Designing a minibinder against Cmr5

The target is Cmr5, a protein associated with type III-B CRISPR systems, here from Gammaproteobacteria. Its binding site is a mostly helical surface with hydrophobic, polar and charged side chains. All structures and effects on binding described here are computed, not measured, and may be mistaken.

Target sequence: MAKKHKPAGPPKYRKDAPATQPPAAVSVSRDLPPSPSAREEPRDRGTPEQQRARFALDRIKALAEEWRNDLKTQKEFNSHASAMPFMIRANGLGQTAAFYRRKGTDHVYYRLYALLGDWLAQAERPFDGKPDLLAAITQSEQDAYLAAQIESLLFLDWVKKLASAFLAREDEADEGGVAS

Starting binder, 73 residues: NATLDDLIDQLVAIINRFEDNEGDEEAEEILDFARILLVRARKALRDDDDDDDDDEDDLIYFARVFINFARNQ

The two are predicted to dock like this:
Amino acid sequence: MAKKHKPAGPPKYRKDAPATQPPAAVSVSRDLPPSPSAREEPRDRGTPEQQRARFALDRIKALAEEWRNDLKTQKEFNSHASAMPFMIRANGLGQTAAFYRRKGTDHVYYRLYALLGDWLAQAERPFDGKPDLLAAITQSEQDAYLAAQIESLLFLDWVKKLASAFLAREDEADEGGVAS
Amino acid sequence: NATLDDLIDQLVAIINRFEDNEGDEEAEEILDFARILLVRARKALRDDDDDDDDDEDDLIYFARVFINFARNQ
């Protein structure tokens, strides 16, 4: 069995920090006002982990509202969000993207496919400007592809955790099914 | 459904093998997902012959990918 690491104070990331990020040691005092010029950065403010978390949170809360009366779909999203990182680690980003795309745009798989594609297409991300995940993957050079695979795992960790916090989970299905 | 029964057995074996490595982040992720798959597989067995053979095929596929990944750890 491979050795693992411990969690760090900042959120876990195994990234090559999206190159522009400084260290995330942003304890409370580092939030003191930067100079006005820092407010003009072309990207969302914050560390890479904060950017991932904010993006995922906004999208998960929108899904929670969209599916507020559809617990079955919430549970499916949770389960498939948990699966996606293992699929990427086992089969790579390309095959995983194809799997999640194959049931069309009305399936919950596509919601994860599109969420990941949208994130990777953000400014400074490996597929900047190319939100269709399979199109971006098939057009990418190896360096962009490998960066996208790493970034996907970092981002999906947030998606998985936030989906667990805001959407119904399969673990709770036993109680729901029994209680009926 | 002999396939789901076999996958359930393998998922239980993975849980038993990795629970001795608590504190290891990778082992905890493996355990968490193994339990999710186990719940889904048992539910699929209970619902027996649903109209969604495609959903069961996907569950089997996810489980096989995961089990193979976990065995190579």

The binder's second and third helices face the target around F86, M87 and F99. Every mutation is in the binder, and each mutant is compared with the reference, the best design so far, which is initially the starting binder.

What do D58R and V65W do in the third helix? The mutant ranks far worse and cannot be placed reliably on the target. D58 forms salt bridges with target R102 and K103, which arginine would probably repel. Tryptophan may also be too bulky where V65 rests against target M87.

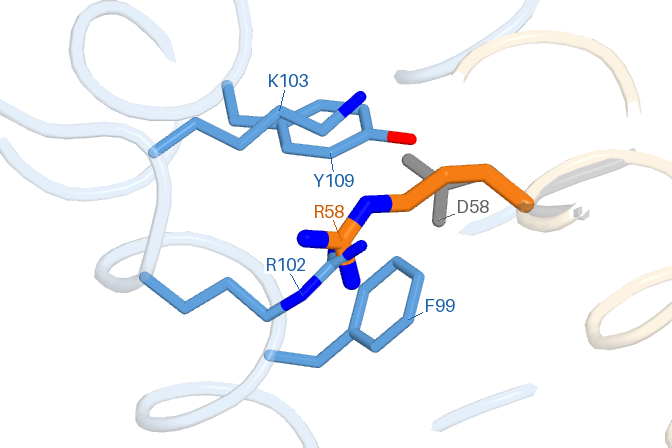
D58R, laid onto the earlier pose near target F99, R102, K103 and Y109, with the old side chain gray, the new one orange and the target blue. Throughout, dashed lines are the polar contacts of just the one model drawn; the discussion ignores those that don't recur across predictions.

How do D32E and K43R fare in the second helix? The ranking stays about level. Both preserve charge: position 32 has no lasting target contact either way, and R43 retains the salt bridge to target E170.

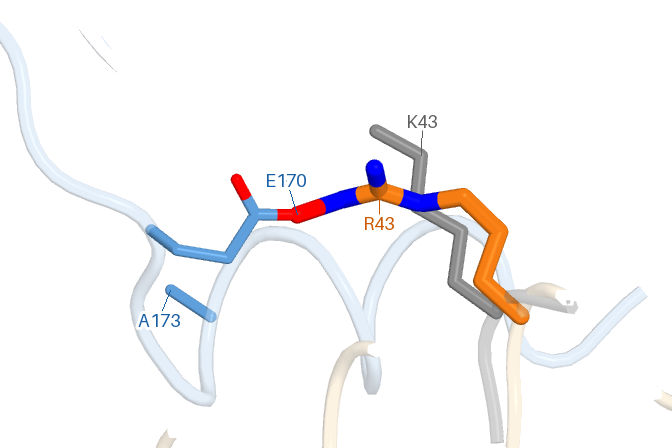
K43R near target E170 and A173.

What follows from D55P? The modelled interaction gets weaker. Proline gives up the salt bridge to target K103 and, lacking a backbone NH, may also disturb the third helix.

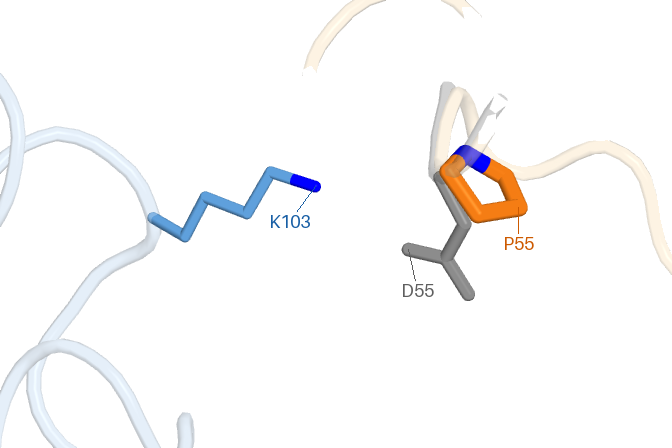
D55P near target K103.

What happens with D58S and F62Y? This pair ranks far worse. Serine still hydrogen bonds to target Y109 but loses both salt bridges. Y62 adds hydrogen bonds to target H80 and Y100 while losing contact with Y109. Either mutation could be responsible.

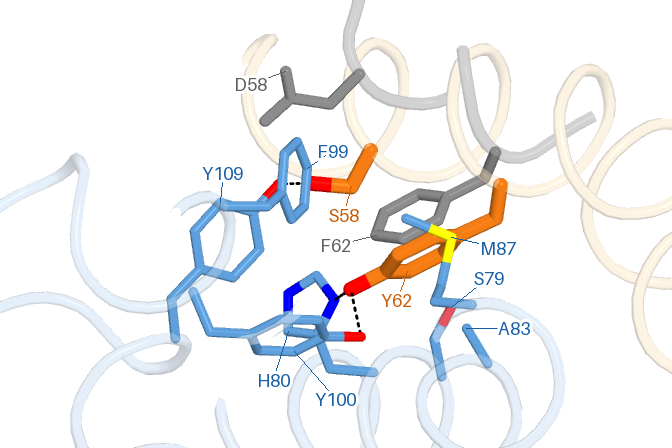
F62Y and D58S near target H80, M87, F99, Y100 and Y109.

Where do E29N and Y61I leave the design? It ranks about the same. N29 trades a salt bridge with target R89 for a hydrogen bond to K160 and removes a negative charge near target D157. I61 still touches target F99 but loses M87 and the hydrogen bond to N91. Gains and losses may cancel.

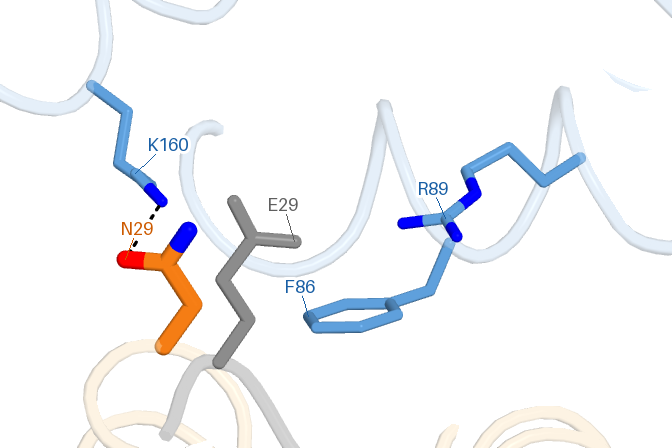
E29N near target F86, R89 and K160.

What does V65Y do alone? The modelled interaction becomes much weaker, with no dependable placement of the binder. The space beside target M87 that holds valine seems too small for an aromatic ring.

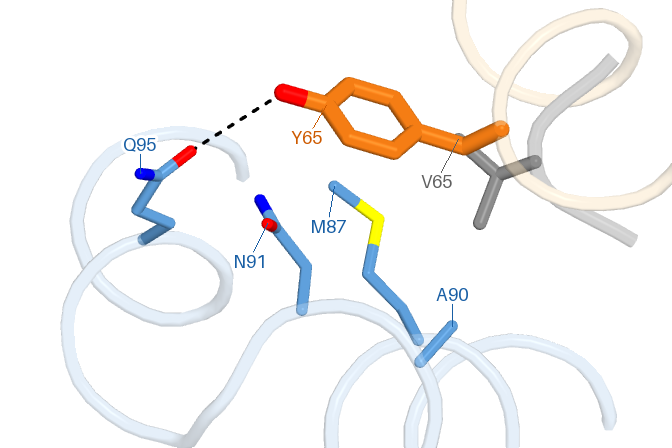
V65Y near target M87, A90, N91 and Q95.

How about E29P with V65N? The mutant ranks worse. N65 stays against target M87 and adds a hydrogen bond to N91. P29 loses the salt bridge to target R89 and only grazes F86 and K160. The cost could come from proline in a helix, a polar group beside methionine, or both.

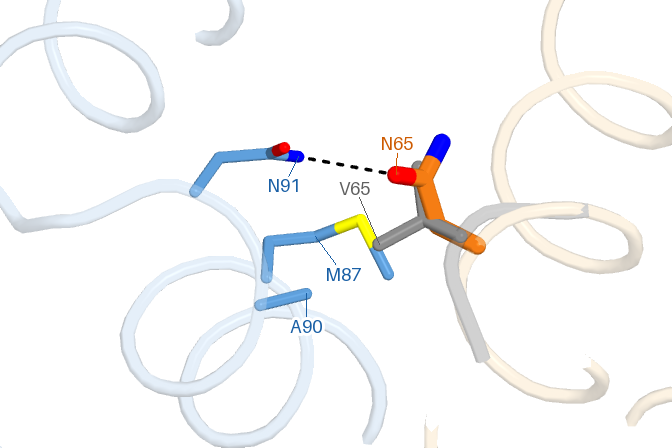
V65N near target M87, A90 and N91.

What is the effect of V65L? It ranks far worse. Leucine keeps the contact with target M87 and also reaches A90 and N91, so touching more residues does not ensure a better fit. As with the aromatic replacements, crowding is a plausible explanation.

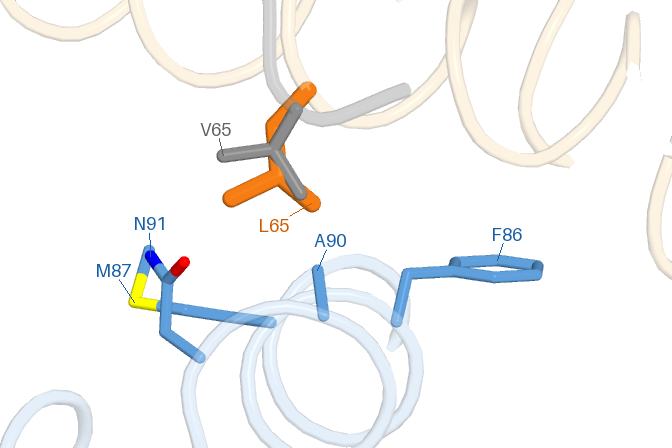
V65L near target F86, M87, A90 and N91.

What comes of E25V and F66Y? The modelled interaction is much weaker, and the binder's position becomes uncertain. E25 has no persistent target contact in the reference, whereas F66 lies against target F86. An added hydroxyl may suit that hydrophobic contact poorly, but valine could also affect the second helix.

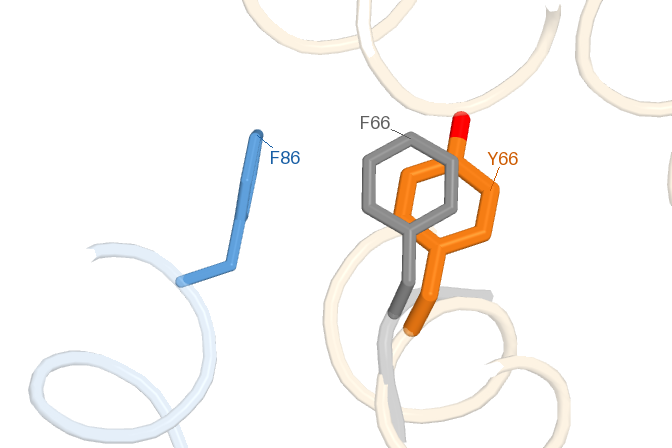
F66Y near target F86.

How does the design respond to R40K and Y61E? It ranks worse. K40 keeps the hydrogen bond to target S79 and forms a salt bridge with E170. E61 pairs with target R102 but loses M87 and N91, while binder F62 loses contact with target Y109. The new salt bridges apparently do not make up for the losses.

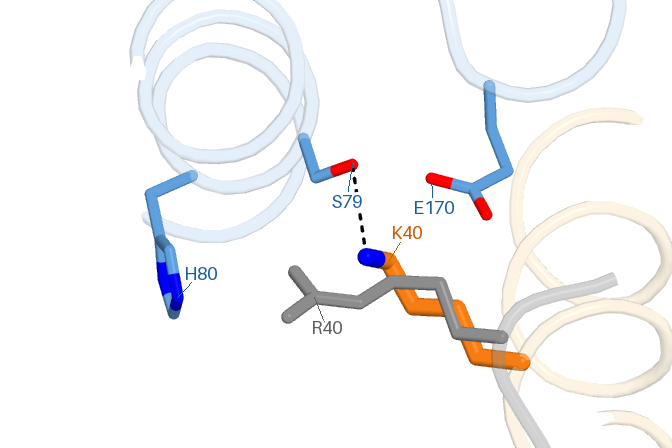
R40K near target S79, H80 and E170.

What do F69Y and Q73N change? The ranking hardly moves. Y69 lies against target F86 and R89 just as phenylalanine does, suggesting room for a hydroxyl. Position 73, at the binder's tip, stays out of steady contact.

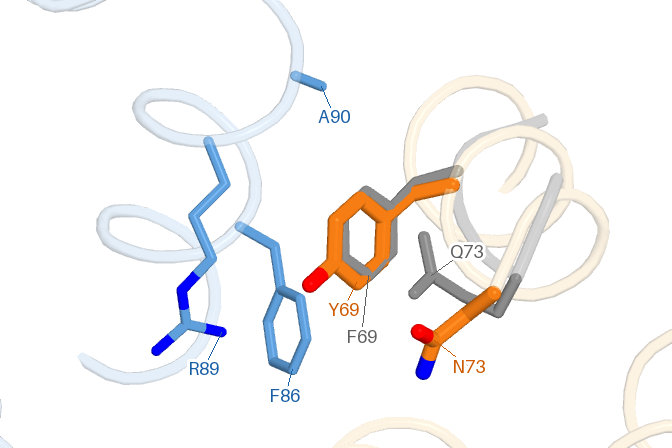
F69Y and Q73N, with target F86, R89 and A90.

What does E29D do? The modelled interaction gets stronger, and this mutant becomes the reference. The shorter acid switches its salt bridge from target R89 to K160, although it remains near the like charge of D157. Binder E26 pairs with R89 in this design, so the gain may come from giving both basic target residues a partner.

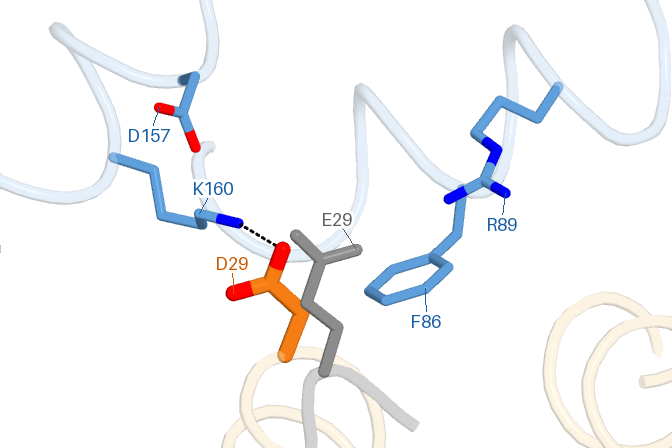
E29D near target F86, R89, D157 and K160.

How do V39A and R40A compare with this reference? They rank far worse. V39 lies against target E170 and D171, while R40 touches E170 and hydrogen bonds to S79. Neither alanine maintains a contact, which probably leaves this part of the second helix poorly anchored.

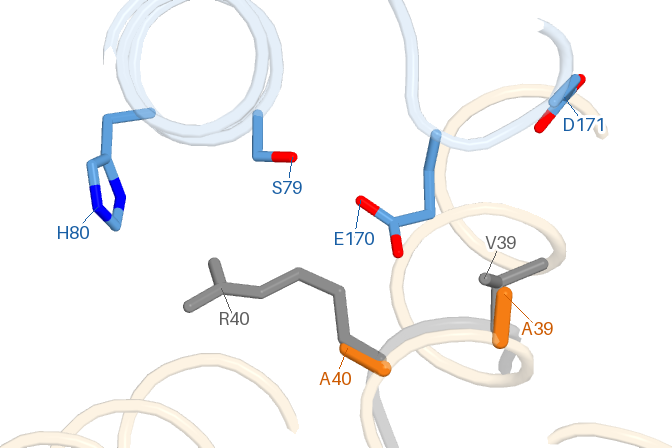
V39A and R40A near target S79, H80, E170 and D171.

What results from E26D and F62Y? The modelled interaction weakens greatly. The shorter D26 no longer pairs with target R89. Y62 again hydrogen bonds to target H80 and Y100 and loses Y109. Both mutants carrying F62Y fare badly, but each also loses a salt bridge elsewhere, so tyrosine's share is unclear.

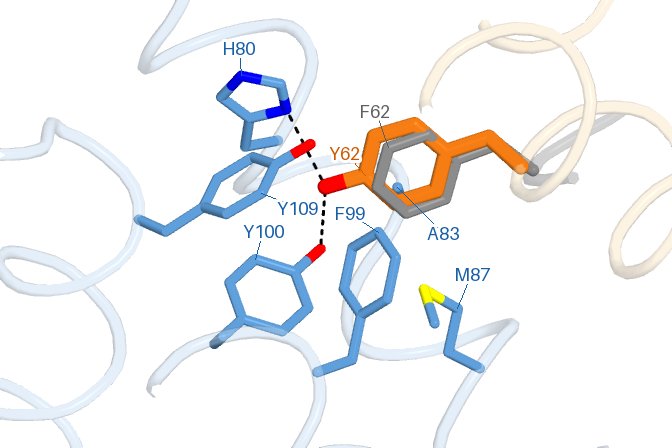
F62Y near target H80, A83, M87, F99, Y100 and Y109.

And E26Q with I36V? The mutant ranks worse. Neutral Q26 loses the salt bridge to target R89, and the smaller V36 only brushes target S79, which isoleucine sits against. Both losses may contribute.

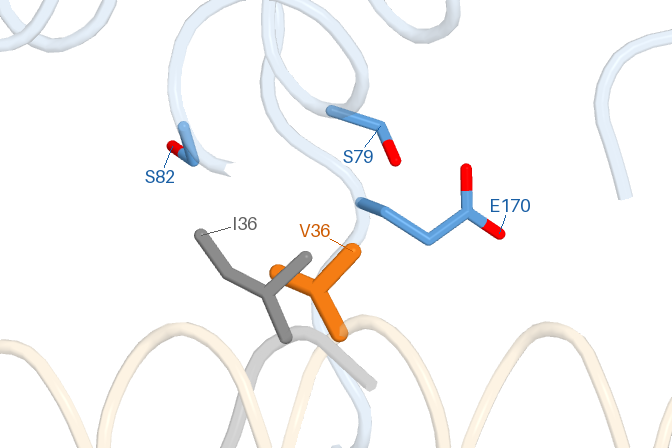
I36V near target S79, S82 and E170.

What happens with F33H and F62E? The design ranks better and becomes the reference, with D29 retained. H33 keeps the ring contacts with target S82, A83 and F86 and adds a hydrogen bond to S82. E62 gives up much of phenylalanine's packing but still touches target F99 and hydrogen bonds to H80 and Y109. Meanwhile, binder R40 loses its packing against target S79, and binder D58 its hydrogen bond to target Y109. Well-placed polar groups may outweigh these losses, though neither mutation is tested alone.

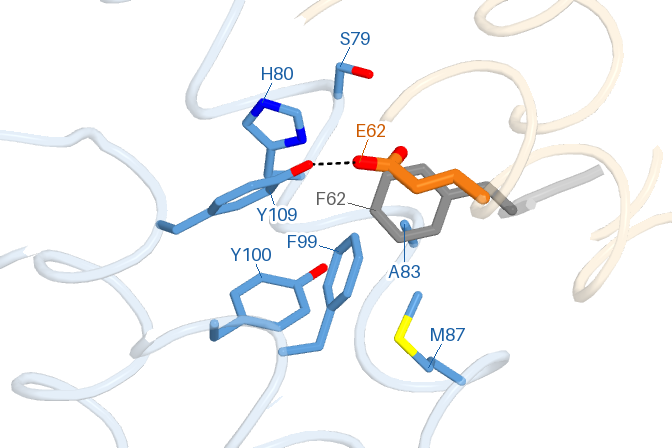
F62E near target H80, A83, M87, F99, Y100 and Y109.

What do V39A and K43R do here? The ranking is essentially unchanged, so the reference stays. The binder shifts, with A39 touching target E170 and D171, and R43 forming salt bridges to E170 and D174. Like charges also approach: binder R43 nears target K75, and binder D55 nears target E76. Tolerance of A39 hints that R40A drives the earlier double-alanine loss, although the surrounding sequence differs.

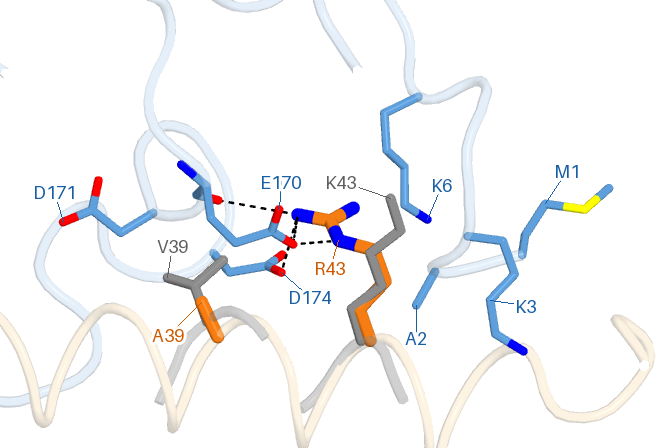
V39A and K43R near target E170, D171 and D174.

The best design carries E29D, F33H and F62E. It ranks far better than the starting binder, and its interface is predicted with confidence.

Final binder: NATLDDLIDQLVAIINRFEDNEGDEEAEDILDHARILLVRARKALRDDDDDDDDDEDDLIYEARVFINFARNQ

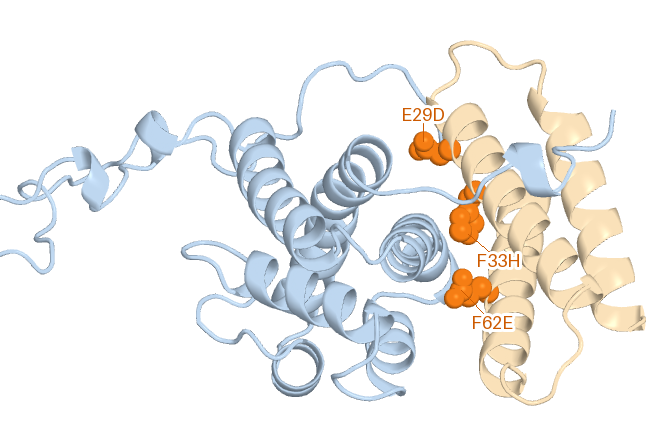
The final complex, with the target pale blue, the binder pale orange and the side chains that differ from the start as orange spheres.

At the center of this site, the predictions favor a close hydrophobic fit. Binder I30, F66 and F69 gather around target F86, Y61 covers target M87 and F99, and V65 meets target M87. Position 65 has the clearest preference, since both leucine and tyrosine alone are predicted to weaken binding greatly. Position 69 appears to accept either phenylalanine or tyrosine.

Beside this patch, the predictions favor hydrogen-bonding side chains: H33 together with E62, facing target S82 and target H80 and Y109 respectively, and R40 facing target S79. Around the rim, they favor acids matched to the target's basic residues, with binder E26 at R89, D29 at K160, D55 at K103, and D58 at R102 and K103. Length matters as well as charge, as aspartate outranks glutamate at 29.

The changes to avoid, by these predictions, are extra bulk at 65, proline in the contacting helices, and trimming 39 and 40 together. Losing the acid at 58, altering E26, or putting tyrosine at 62 or 66 also calls for caution, although that evidence comes only from paired mutations.